# Nanobody designs against the toxin RelE

The target is the bacterial addiction module toxin RelE: MKVIVRAKAKDDIDDLFAWIAKDNSTVAIKMVVNVHAHINRLETDGLAHMGHAGTVAGTLELVVYPYIIVYKVYERREIVIISVVHGARNR

The starting nanobody, numbered sequentially along its chain: QVQLQESGGGLVQAGGSLRLSCAASGRINLLPLMGWFRQAPGKEREFVAAVLGSKGITYYADSVKGRFTISRDNAKNTVFLQMNSLKPEDTAVYYCAGIYWEDEDDDYRTYLYWGKGTQVTVSS

The predicted pose of the binder on its target:
């Protein structure tokens, strides 16, 4: 599977790092590595659908507490990471 | 393909020092994030130290602040961890990790790589 990260999603990851790092740089680094680890697992055959159905039709959500990776699986073996949001936002 | 190779682990007495190296080989520069994690038996892998971005901002876990120093040599794609004042609690397998971003038109690809680990044992 080819995984593409939208510019919005990359900005979301930068923002969550900056937000957490204000109080705890250890937690911020661990969260960024954990988010990337989950994105990397989606490249593995058979794991593309490990998220649950998202609130927007056609999307999947992968929980990396307290954040949610919102993504979509496309027919050409492509996955697009749309956003990374805090689970309390609009949920 | 990127490969991360750790070296410099070993056995040392408490109060001693070790210097770990992590060399990245392949086509990717790992400047966005390179760092060290460790895992002791029966414990989860924990963050130790990282260097981030082109400016090389460093971050440390509280348990190692003042004792460990992370540095990098961009010319050799190598990150070092100088470990001083070692304690038995520092005994673990130390893993190098790297995150790289690659432009893909108006979007990105990202890669997370882990080394195979190097054992550090601190005797009392």
């Amino acid at each position: 599977m080819k995984v593409i990260v939208r510019a919005k999603a990359k900005d979301d990851i930068d923002d969550l790092f900056a937000w957490i790092a204000k109080d705890n740089s250890t937690v911020a680094i661990k969260m960024v590595v954990n988010v990337h680890a989950h994105i990397n697992r989606l490249e593995t055959d058979g794991l593309a659908h490990m998220g649950h159905a998202g609130t927007v039709a056609g999307t999947l959500e992968l929980v990396v507490y307290p954040y949610i990776i919102v993504y979509k699986v496309y027919e050409r073996r492509e996955i697009v990471i749309i956003s990374v949001v805090h689970g309390a936002r609009n949920r | 393909q990127v490969q991360l190779q750790e070296s410099g682990g070993g056995l040392v007495q408490a109060g001693g020092s070790l210097r770990l190296s992590c060399a990245a080989s392949g086509r990717i520069n790992l400047l966005p994030l390179m760092g060290w994690f460790r895992q002791a038996p029966g414990k989860e892998r924990e963050f130790v130290a990282a260097v981030l971005g082109s400016k090389g901002i460093t971050y440390y876990a509280d348990s190692v602040k003042g004792r460990f120093t992370i540095s990098r040599d961009n010319a050799k794609n190598t990150v070092f961890l100088q470990m001083n004042s070692l304690k038995p609690e520092d005994t673990a397998v130390y893993y190098c990790a790297g995150i790289y971003w690659e432009d893909e038109d108006d979007d990105y690809r990202t890669y997370l790589y882990w080394g195979k680990g190097t054992q550090v044992t601190v005797s009392s």

All structures and binding outcomes here come from computation, with nothing measured experimentally.

## I99->N, D107->V, T110->L

Changing the binder's CDR3 with I99->N, D107->V and T110->L is predicted to be strongly deleterious. Originally, I99 rests on RelE's helical V33 and H36, D107 hydrogen-bonds to the target's A7 backbone, and T110 to its H36. The candidate has no reliable pose, so the cause is unresolved.

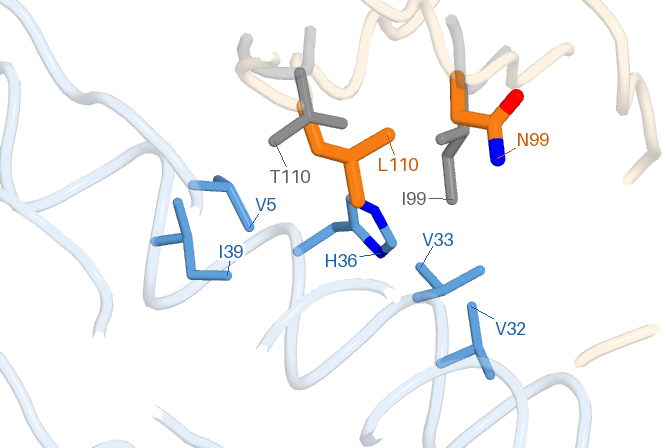
T110->L and I99->N overlaid on the earlier pose near RelE's V33 and H36, with old side chains gray, new ones orange and target residues blue. The close-ups each come from a single predicted structure, whose polar contacts are dashed; the description keeps to bonds found in a majority of the models.

## E104->D, D106->N, T110->R

With E104->D, D106->N and T110->R, the modelled interaction gets much weaker, and no convincing complex emerges. Aspartate may be too short for E104's salt bridge to RelE's K2, and arginine too bulky beside the target's H36.

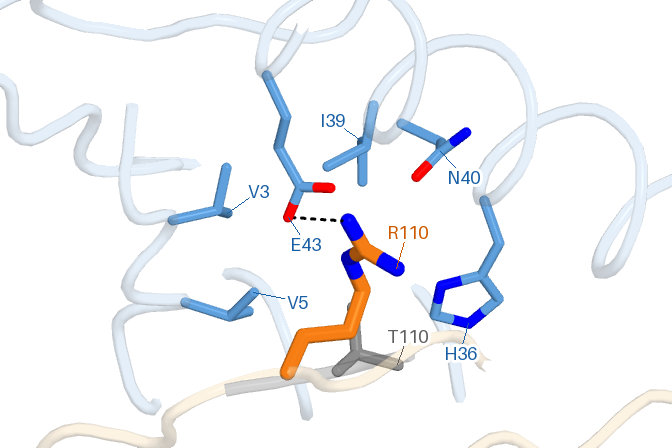
T110->R near RelE's V5, H36 and N40.

## P32->K, L52->Y, T110->A

The candidate carrying P32->K, L52->Y and T110->A is expected to be a stronger binder. In CDR1, K32 forms a salt bridge to RelE's D14 where proline had no steady contact, despite the target's K10 nearby. In CDR2, leucine touched only RelE's F17, while tyrosine also covers I29 and V32. Those gains plausibly outweigh the hydrogen bond lost at binder position 110. This becomes the current lead.

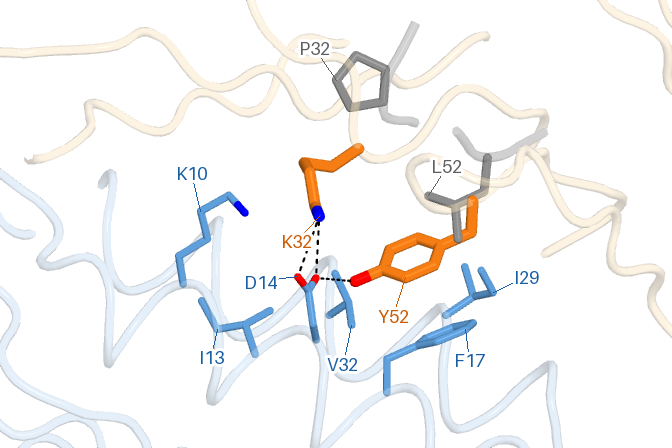
L52->Y and P32->K among RelE's D14, F17, I29 and V32.

## L30->G, Y108->V, A110->L

Together, L30->G, Y108->V and A110->L are expected to reduce affinity. V108 keeps the backbone hydrogen bond to RelE's V5 but loses tyrosine's packing on A7 and K10. Leucine at binder position 110 picks up the target's V5 and K10, apparently without compensating, and the binder's I99 slips off RelE's V32 and V33.

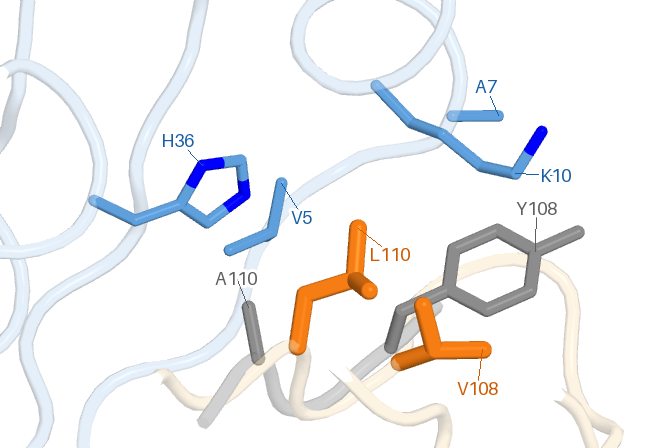
Y108->V and A110->L beside RelE's V5, A7 and K10.

## L30->T, Y52->Q, D107->T

The modelled interaction weakens sharply with L30->T, Y52->Q and D107->T. Glutamine only grazes RelE's F17, leaving the hydrophobic patch that tyrosine covered. T107 still meets the target's I4 but lacks aspartate's salt bridge to R6. Both losses probably matter more than L30's faint contact.

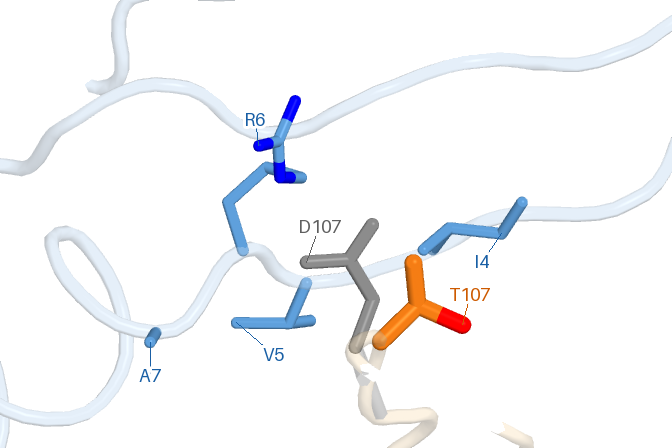
D107->T next to RelE's I4, R6 and A7.

## E104->D, Y108->R, A110->S

Combining E104->D, Y108->R and A110->S gives what is expected to be a weaker binder. The shorter D104 lets go of RelE's K2 and I4. R108 loses the backbone bond to the target's V5 and puts a positive charge beside K10. Serine's new hydrogen bond to RelE's H36 seems insufficient compensation.

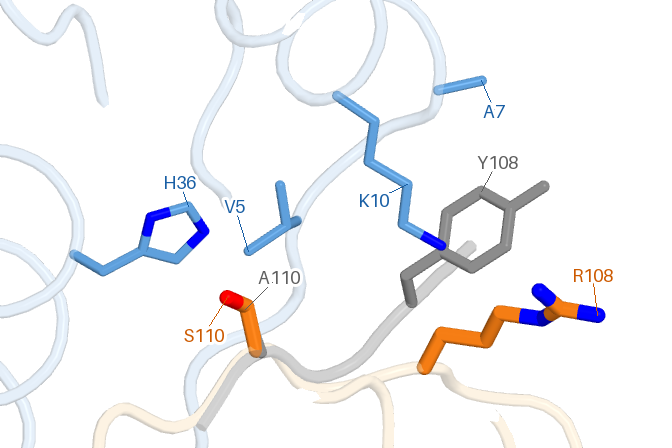
Y108->R and A110->S near RelE's V5, K10 and H36.

## Y52->I, Y108->P, R109->E

The changes Y52->I, Y108->P and R109->E are predicted to be highly deleterious, and the pose is uncertain. Proline has no backbone NH, which could disrupt pairing with RelE's V5. Glutamate would face the target's E43, formerly R109's salt-bridge partner, and isoleucine removes the ring lying against RelE's F17.

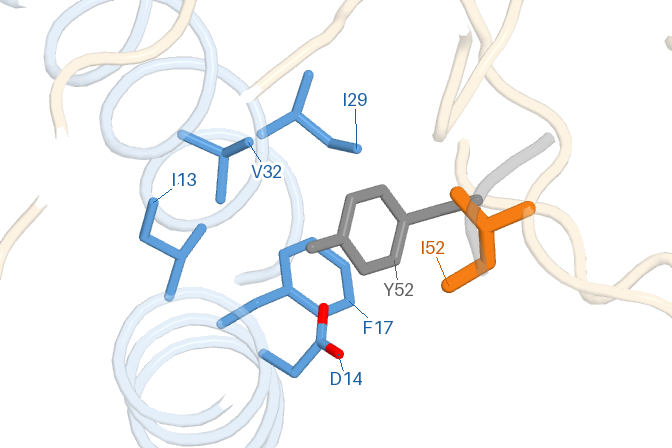
Y52->I superimposed on the earlier pose, by RelE's F17, I29 and V32.

## N29->G, W101->L, Y111->H

Introducing N29->G, W101->L and Y111->H is expected to enhance affinity. H111 hydrogen-bonds to RelE's E43, whereas tyrosine only brushed N40, and the binder's D107 regains its bond to the target's A7 backbone. Tryptophan touched RelE's V5, K10, I13 and H36, and leucine keeps only K10, so that bulk appears dispensable. Binder position 29 has no steady contact either way. All three join the current lead.

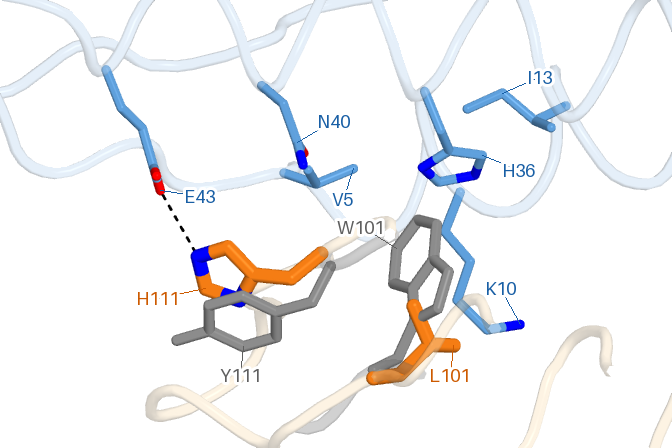
W101->L and Y111->H with RelE's K10, H36 and E43.

## L33->V, Y52->A, R109->K

A far weaker binder is expected from L33->V, Y52->A and R109->K, which yield no dependable pose. In the current lead, L33 sits on RelE's I29 and V33, and Y52 adds a hydrogen bond to the target's D14 to its packing. Shrinking both plausibly leaves this helical face poorly covered.

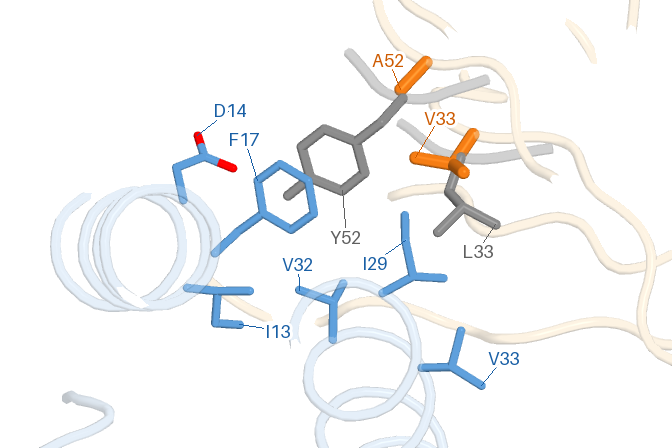
Y52->A and L33->V mapped onto the earlier pose, near RelE's D14, F17, I29 and V33.

## D106->Y, D107->E, L112->I

With D106->Y, D107->E and L112->I, affinity is expected to fall steeply. E107 keeps RelE's I4 but loses R6 and the A7 backbone bond, suggesting that length matters as well as charge. The binder's E104 also releases the target's K2. I112 trades RelE's A37 for H36, and Y106 finds no steady partner.

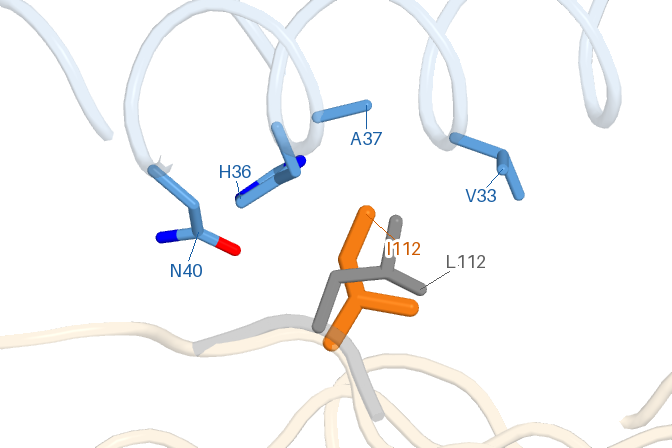
L112->I against RelE's V33, H36, A37 and N40.

## I99->Y, L101->E, L112->N

Making I99->Y, L101->E and L112->N is predicted to be severely deleterious, with no trustworthy placement of the binder. I99 and L112 both pack against RelE's V33, so a bulky ring and a polar amide may suit that spot poorly. Glutamate's effect, where L101 met the target's K10, cannot be separated out.

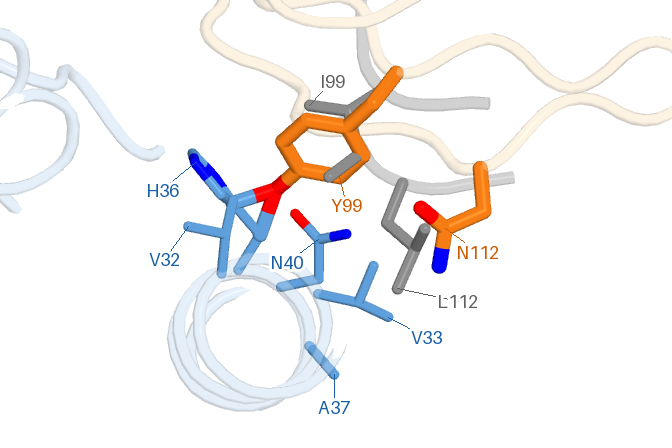
L112->N and I99->Y around RelE's V33, H36 and A37.

## I99->T, D107->S, H111->E

The modelled interaction becomes far weaker after I99->T, D107->S and H111->E. T99 holds RelE's H36 but loses V33, and S107 gives up the target's R6 and A7. E111 replaces a hydrogen bond to RelE's E43 with probable charge repulsion. The binder's E104 again loses its salt bridge.

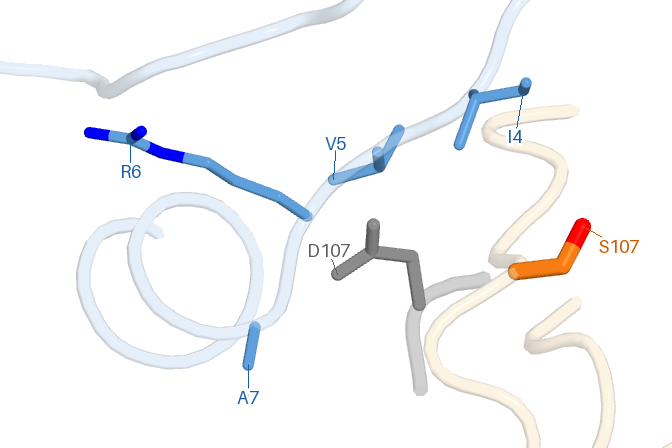
D107->S beside RelE's I4, R6 and A7.

## Y52->I, Y59->L, I99->Q

The set Y52->I, Y59->L and I99->Q is expected to reduce affinity greatly, and no clear binding mode results. Both CDR2 tyrosines lay against RelE's F17 and I29, which smaller aliphatic side chains may cover less well. Glutamine also brings polarity to the site facing the target's V33.

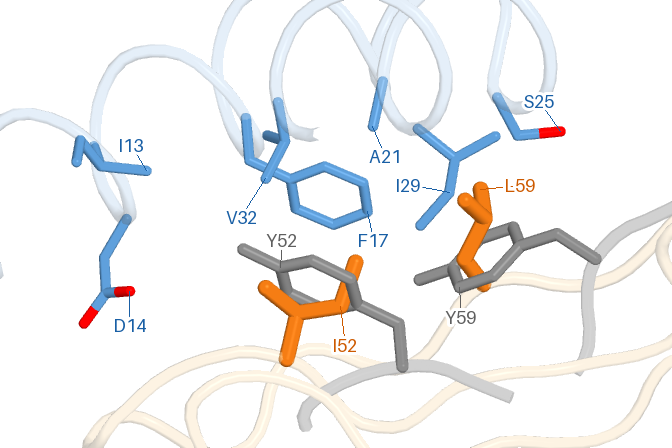
Y52->I and Y59->L near RelE's F17, S25 and I29.

## Y59->T, R109->Q, L112->K

A large deleterious effect is predicted for Y59->T, R109->Q and L112->K, and the binder shifts. T59 gains a hydrogen bond to RelE's S25 but loses I29. Q109 leaves the target's K2, I4 and E43 for N40, and K112 only skims RelE's V33. The binder's L33 and F37 lose their helix contacts too, so lost hydrophobic packing is a likely cause.

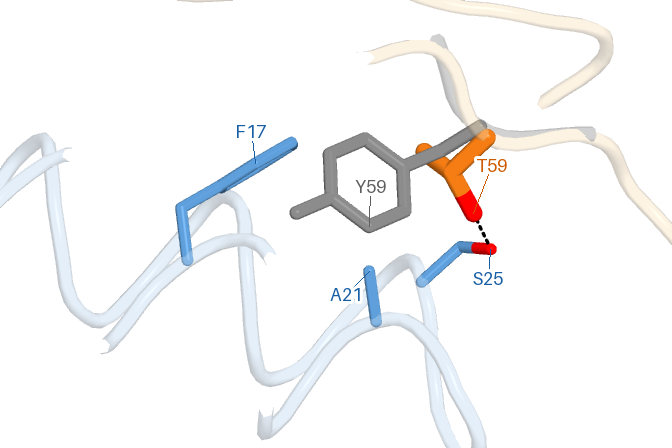
Y59->T by RelE's F17, A21 and S25, with the old binder aligned to the new pose.

## D103->P, D106->G, R109->I

With D103->P, D106->G and R109->I, the modelled interaction gets stronger. The contacts do not readily explain it: I109 surrenders arginine's salt bridge to RelE's E43 and only brushes K2 and V3, while P103 and G106 contribute almost no contact. The binder's I99 regains the target's V32, but packing elsewhere thins. Proline and glycine may favor a suitable CDR3 conformation. This candidate becomes the current lead.

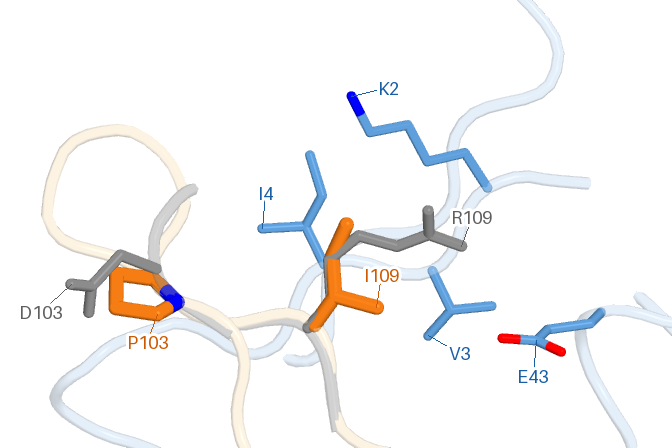
R109->I and D103->P near RelE's K2, V3, I4 and E43.

## I99->R, G106->Q, L112->N

The candidate with I99->R, G106->Q and L112->N is expected to be a much weaker binder. In a shifted pose, R99 forms a salt bridge to RelE's E43, and N112 hydrogen-bonds to the target's N40 and E43, while Q106 stays peripheral. Both R99 and N112 abandon RelE's V33, as does the binder's F37, suggesting that these polar bonds cannot replace the hydrophobic packing.

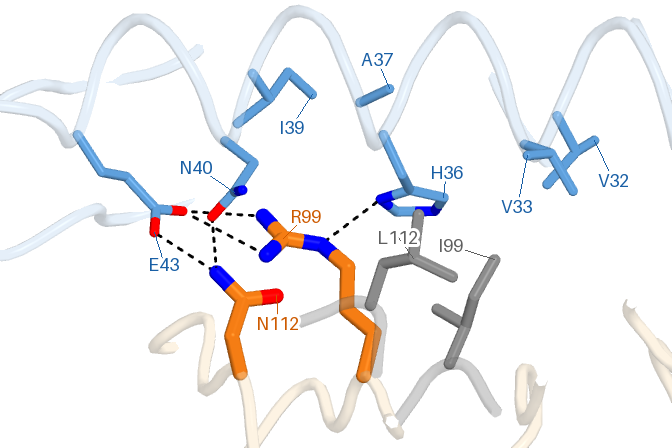
I99->R and L112->N among RelE's V33, H36, N40 and E43.

## What RelE asks of a binder

The best design carries N29->G, P32->K, L52->Y, W101->L, D103->P, D106->G, R109->I, T110->A and Y111->H. It is expected to be a far stronger binder than the start, with a confidently modelled interface.

Its sequence is: QVQLQESGGGLVQAGGSLRLSCAASGRIGLLKLMGWFRQAPGKEREFVAAVYGSKGITYYADSVKGRFTISRDNAKNTVFLQMNSLKPEDTAVYYCAGIYLEPEDGDYIAHLYWGKGTQVTVSS

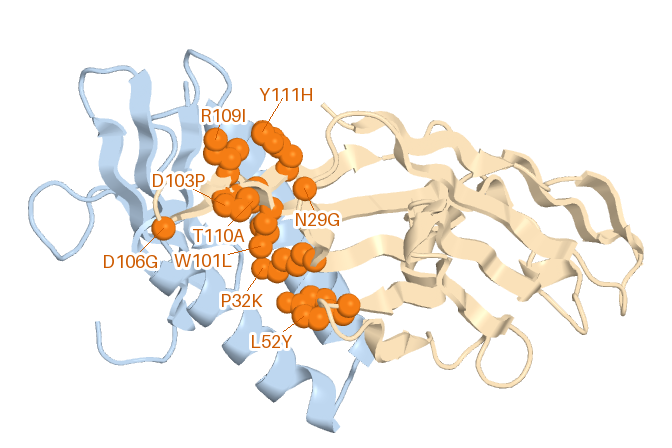
The whole final complex, with RelE pale blue, the binder pale orange and side chains that differ from the start as orange spheres.

Since changes came in threes, individual preferences remain inferences. The predictions favor hydrophobic cover for RelE's helical face: the binder's I99, L112 and framework F37 and W114 around the target's V33, its L33 and F47 on RelE's I29, and its tyrosines at 52 and 59 against RelE's F17.

Along the target's N-terminal strand and the residues just beyond, they favor the binder's E104 for RelE's K2, its D107 for RelE's R6 and A7 backbone, and its Y108 for backbone pairing with RelE's V5 and packing on A7 and K10. The binder's K32 and Y52 suit the target's D14, and its H111 suits RelE's E43. A small alanine fits at binder position 110, while large side chains at 101 and 109 seem unnecessary.

The predictions argue against polar or bulky replacements at binder position 99, polar ones at 112, losing the aromatic rings at 52, 59 or 108, altering the length of the acids at 104 and 107, and placing negative charge opposite RelE's E43.